Side-chain swaps in a minibinder against S-adenosylmethionine decarboxylase

The target, S-adenosylmethionine decarboxylase proenzyme from Bacillota: MAYSTYGRHITMDLREVAFEKLNDVRFLKEVMYEAAAQCGATVVGESFVQFSPQGVTGVLVLSESHLSIHTYPEEGFAAIDCYTCGYTVDPAVACDYLKAALGGRVVGYRALRRGSGAIEDLTTLHLAAANN

The starting binder, 94 residues long: GTKKYTFEVEKVKPDKAKEYFFETEDFVLTLFQDENEITISVVDNKNVAVGKIPISKKSKTKKFSFKKIPNVSFELKQDKKNITLIIILKEEEQ

The site on the target takes in a helical face from Ala92 to Ala101, strand residues including Arg8, Val106, Tyr109 and Arg113, and a loop running from Leu122 past His126. Every structure and outcome here is computed, and nothing has been measured. Each variant swaps one or two binder residues and is compared with the working design, the best so far.

Variant 1. Q: Serine 41, on the binder's fourth strand, hydrogen-bonds to target Asp96. Is serine 41 to histidine a good idea or a bad one? A: A very bad one; predicted binding drops sharply. No reliable bound arrangement emerges, so the swap is discarded. A ring probably cannot fit where the small hydroxyl meets Asp96.

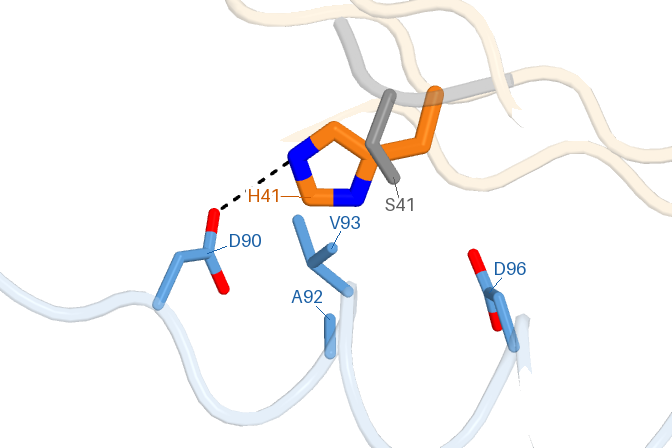
Serine 41 to histidine near target Val93 and Asp96, with the old side chain gray, the new one orange and target residues blue. Only one of the repeated predictions is pictured each time, with dashes for its possible hydrogen bonds; the discussion ignores those that don't recur across predictions.

Variant 2. Q: Binder loop residue Asp15 hydrogen-bonds to target Met1 and Arg113, while second-strand Phe21 rests on target Val106, Tyr109 and Leu125. Does aspartate 15 to serine, with phenylalanine 21 to lysine, weaken or strengthen the association? A: It greatly weakens the predicted association, and the pair is dropped. The binder's placement becomes uncertain. A charge on that hydrophobic patch is a plausible cause, though either swap could be responsible.

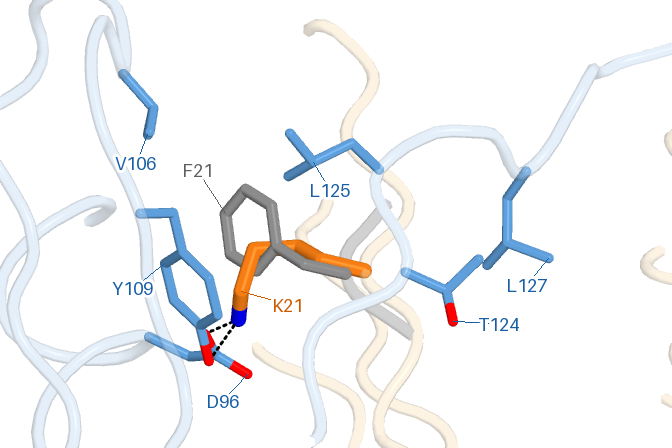
Phenylalanine 21 to lysine, with target Val106, Tyr109 and Leu125.

Variant 3. Q: Glu19, on the binder's second strand, makes a salt bridge with target Arg8 and a hydrogen bond to Tyr109. Would you expect glutamate 19 to glutamine to destabilise the complex? A: No, the complex is predicted to be stabilised, and this becomes the working design. Gln19 hydrogen-bonds to both residues, still touches target Ala111 and keeps the backbone pairing with Leu122 and Thr124. A neutral amide may cost less to strip of water than a carboxylate.

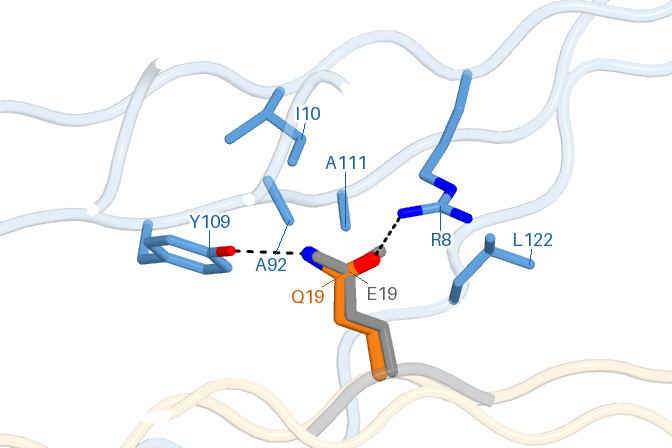
Glutamate 19 to glutamine, with target Arg8, Tyr109 and Ala111.

Variant 4. Q: The binder's first-strand Tyr5 touches target Ala130, and its third-strand Phe32 lies against Arg8. May I ask whether tyrosine 5 to leucine, with phenylalanine 32 to tyrosine, is bad news? A: Neither good nor bad for predicted binding, so the working design stands. Leu5 only grazes Ala130, while Tyr32 still lies against Arg8. The first contact may matter little, and the second keeps its ring.

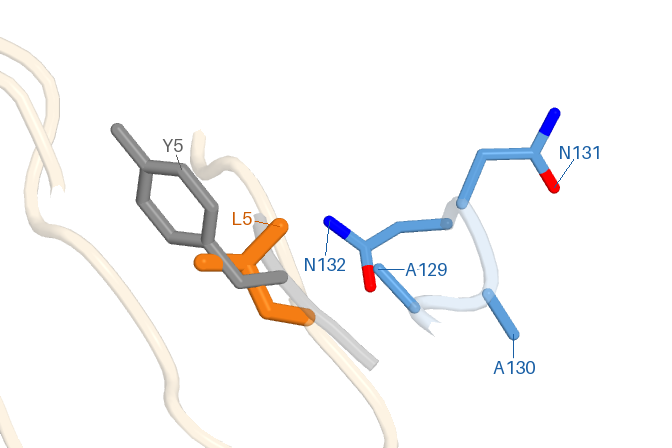
Tyrosine 5 to leucine, with target Ala129 and Ala130.

Variant 5. Q: Val43, on the binder's fourth strand, sits against Asp96 and Tyr97 of the target helix. Is valine 43 to serine an upgrade or a downgrade? A: A large predicted downgrade, and it is not kept. Ser43 touches Asp96 but loses Tyr97, and new contacts elsewhere with target Val93 and Leu122 do not compensate. Serine is probably too small and polar to cover this surface.

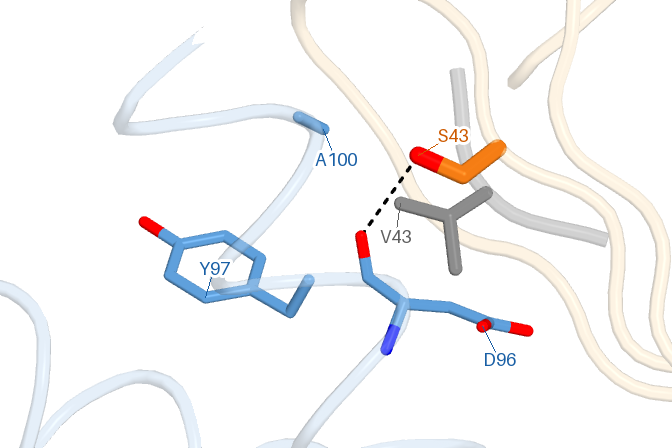
Valine 43 to serine, with target Asp96, Tyr97 and Ala100.

Variant 6. Q: Binder Gln19 hydrogen-bonds to target Arg8 and Tyr109, and Phe21 covers Val106 and Tyr109. Glutamine 19 to phenylalanine, with phenylalanine 21 to leucine: good idea or bad? A: Bad; predicted affinity falls steeply, and both are discarded. No dependable complex is modelled. Phe19 cannot make the amide's hydrogen bonds and Leu21 offers less surface, but their effects cannot be separated.

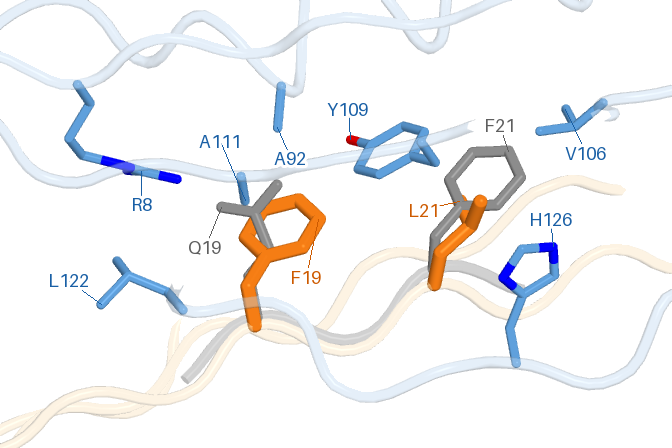
Glutamine 19 to phenylalanine and phenylalanine 21 to leucine, with target Arg8, Val106 and Tyr109.

Variant 7. Q: Binder Tyr5 and Phe32 touch target Ala130 and Arg8, respectively. Does tyrosine 5 to phenylalanine, with phenylalanine 32 to methionine, weaken or strengthen the association? A: It weakens it in the prediction, so neither is kept. Both contacts survive, leaving the loss unexplained. A flat ring may suit Arg8 better than flexible methionine, but that swap is not tested alone.

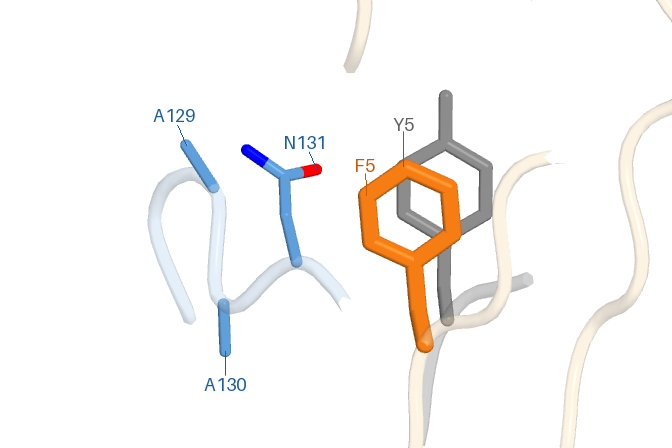
Tyrosine 5 to phenylalanine, with target Ala129 and Ala130.

Variant 8. Q: Ala17, in a binder loop, touches target Leu122. Would you expect alanine 17 to tyrosine to destabilise the complex? A: Yes, it is predicted to be destabilised, and alanine stays. Tyr17 keeps Leu122 and adds packing and a hydrogen bond with target Arg113, but binder Asp15 loses its hydrogen bonds to Met1 and Arg113. The bulky ring seems to displace a useful neighbour.

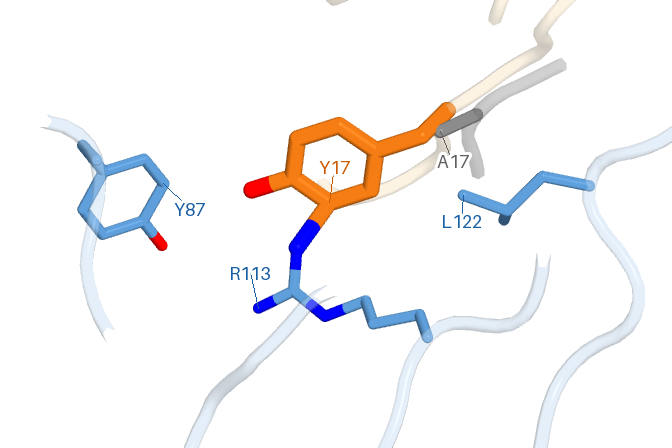
Alanine 17 to tyrosine, with target Arg113 and Leu122.

Variant 9. Q: Binder loop residue Asn71 has no lasting contact with the target. Might I ask whether asparagine 71 to aspartate is bad news? A: No, predicted binding is about the same, and the swap is not adopted. Asp71 makes no lasting contact either, so its charge is probably too remote to matter.

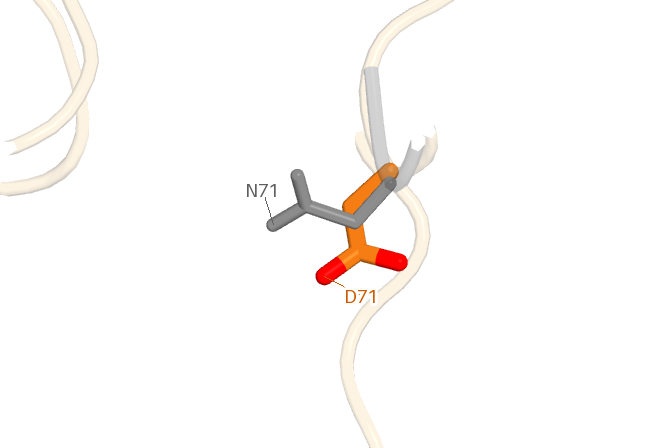
Asparagine 71 to aspartate, with no target residue near enough to draw.

Variant 10. Q: The binder's second-strand Glu23 forms a salt bridge with target Lys99 and touches Val106, while Phe32 meets Arg8. Is glutamate 23 to lysine, with phenylalanine 32 to tyrosine, an upgrade or a downgrade? A: A severe predicted downgrade, so both are dropped. Lys23 loses the bridge and only brushes target Arg105 and Val106; Tyr32 touches Arg8 and Leu122. Since Tyr32 is tolerated in variant 4, suspicion falls on the positive charge near Lys99 and Arg105.

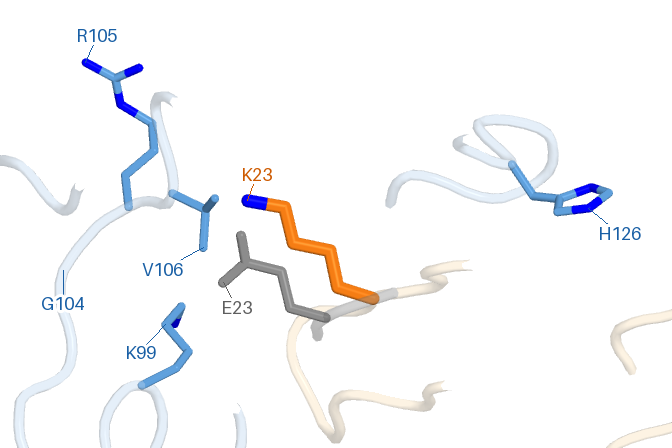
Glutamate 23 to lysine, with target Lys99, Arg105 and Val106.

Variant 11. Q: The binder's second-strand Tyr20 rests on target Thr124, and its eighth-strand Asn82 makes no stable contact. Tyrosine 20 to phenylalanine, with asparagine 82 to glycine: good idea or bad? A: Good; predicted affinity rises, and both enter the working design. Phe20 lies against Thr124 and His126, while Gly82 stays off the interface. Losing the hydroxyl may let the ring settle better, but the starting tyrosine also reaches His126, and neither swap can be credited alone.

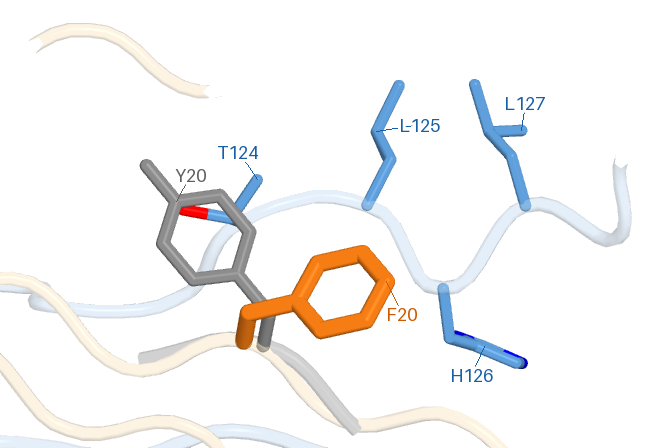
Tyrosine 20 to phenylalanine, with target Thr124 and His126.

Variant 12. Q: On the binder's third strand, Val28 meets target Asp96 and Lys99, and Phe32 meets Arg8. Does valine 28 to threonine, with phenylalanine 32 to tryptophan, weaken or strengthen the association? A: The predicted association is much weaker, and the pair is discarded. Thr28 loses Lys99, Trp32 adds target Leu122, and binder Glu23 loses a hydrogen bond to the Val106 backbone. Added polarity at 28 or bulk at 32 could be shifting the sheet.

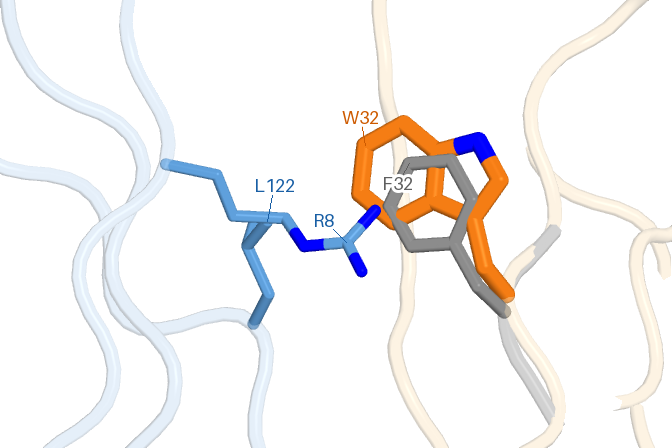
Phenylalanine 32 to tryptophan, with target Arg8 and Leu122.

Variant 13. Q: Leu29, on the binder's third strand, makes only glancing contact with target Asp96. Would you expect leucine 29 to asparagine to destabilise the complex? A: Yes, severely, in the prediction, so leucine stays. The binder finds no convincing position. So slight a contact cannot explain this; the leucine may instead support the binder's own core.

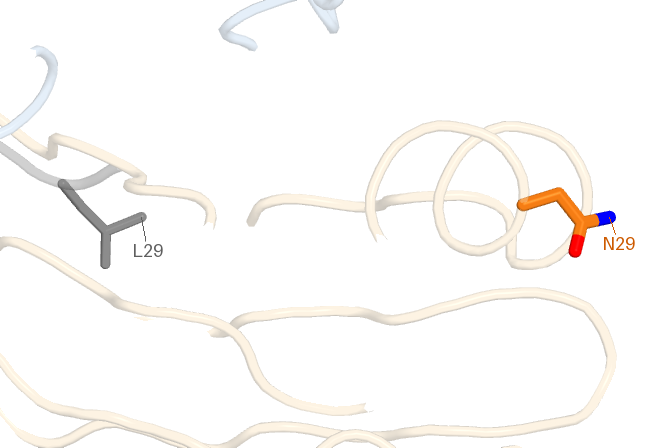
Leucine 29 to asparagine, laid onto the earlier design's pose, with no target residue near enough to draw.

Variant 14. Q: Binder Gln19 hydrogen-bonds to target Arg8 and Tyr109. May I ask whether glutamine 19 to glutamate is bad news? A: Yes, it is bad news for predicted binding, and glutamine stays. The Arg8 salt bridge returns, and binder Phe21 gains contact with target Met12, but the Tyr109 hydrogen bond is missing. As in variant 3, the bridge apparently fails to repay the cost of sheltering a charge.

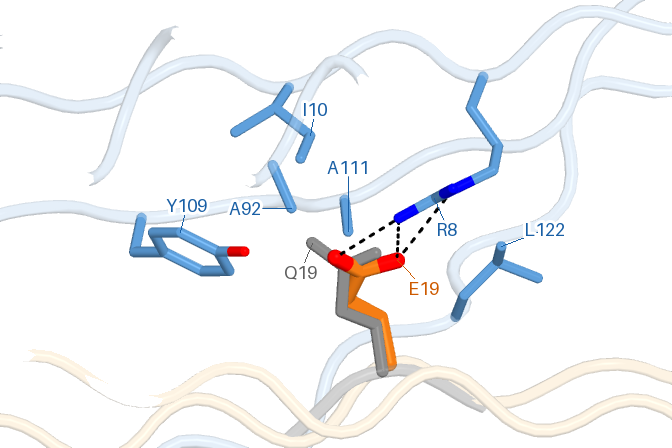
Glutamine 19 to glutamate, with target Arg8, Tyr109 and Leu122.

Variant 15. Q: Binder Val43 nestles against target Asp96, Tyr97 and Ala100. Is valine 43 to arginine an upgrade or a downgrade? A: A major predicted downgrade, and it is set aside. No trustworthy placement results. Arginine could in principle pair with Asp96, but together with the serine result this suggests a snug spot for a compact hydrophobic group.

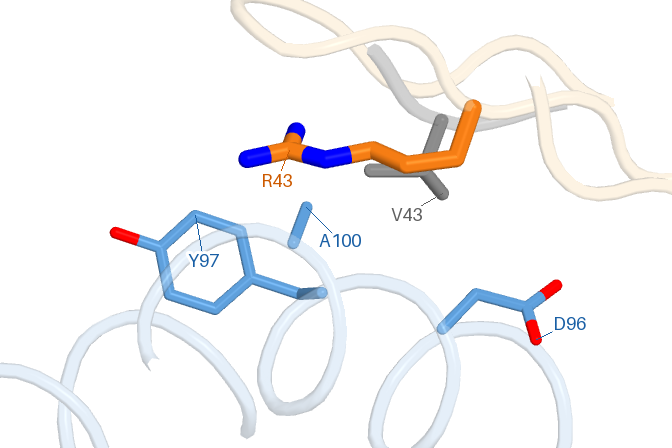
Valine 43 to arginine, with target Asp96, Tyr97 and Ala100.

Variant 16. Q: Binder Gln19 touches target Ala111 and bonds to Arg8 and Tyr109. Glutamine 19 to lysine: good idea or bad? A: Bad; predicted binding falls a long way, and the swap is dropped. The modelled arrangement becomes unreliable. Lysine cannot accept a hydrogen bond through its side chain and would probably repel Arg8.

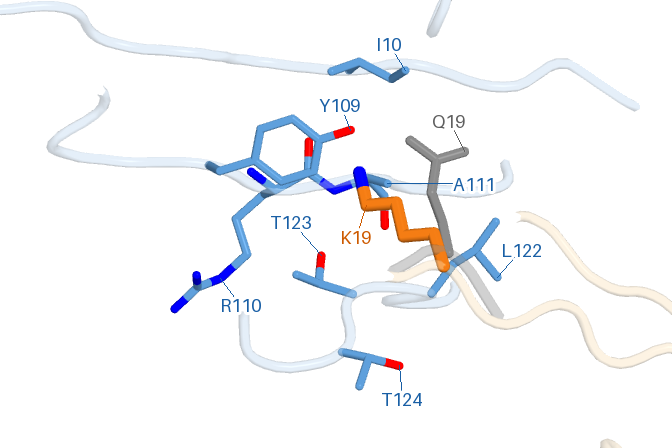
Glutamine 19 to lysine, laid onto the earlier design's pose, with target Tyr109, Ala111 and Leu122.

The best design overall is variant 11, carrying glutamate 19 to glutamine, tyrosine 20 to phenylalanine and asparagine 82 to glycine. Its interface is confidently modelled, and its predicted binding is far better than the starting binder's.

Its sequence: GTKKYTFEVEKVKPDKAKQFFFETEDFVLTLFQDENEITISVVDNKNVAVGKIPISKKSKTKKFSFKKIPNVSFELKQDKKGITLIIILKEEEQ

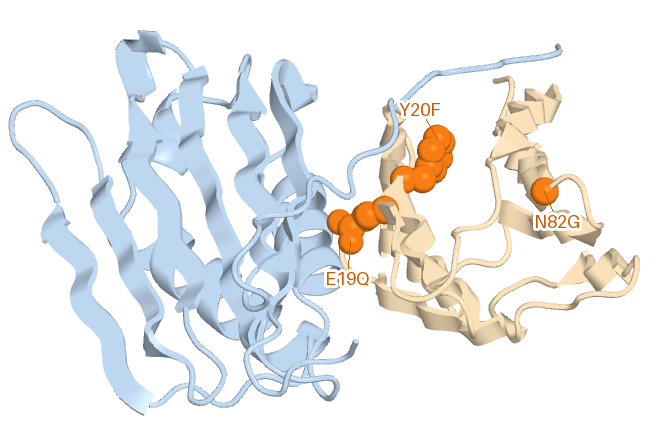
The whole final complex, with the target pale blue, the binder pale orange and side chains that differ from the start as orange spheres.

What does this target want? The predictions favor a binder strand that pairs backbone to backbone with target Leu122 and Thr124, with neutral glutamine at binder position 19 bonding to Arg8 and Tyr109. On evidence from paired swaps, they also favor phenylalanines at 20 and 21, an acid at 23 facing target Lys99, and phenylalanine or tyrosine at 32 against Arg8. Facing the target helix, the preferred binder residues are compact: Ser41, Val43 and, less certainly, Val28. Binder Thr30, never varied, hydrogen-bonds to target Asp96.

The predictions argue against either charge at binder position 19, bulk at 17 or 41, a small polar or long charged residue at 43, and a polar replacement for Leu29. Extra contacts alone are no assurance of better predicted binding, especially when existing hydrogen bonds are lost in exchange.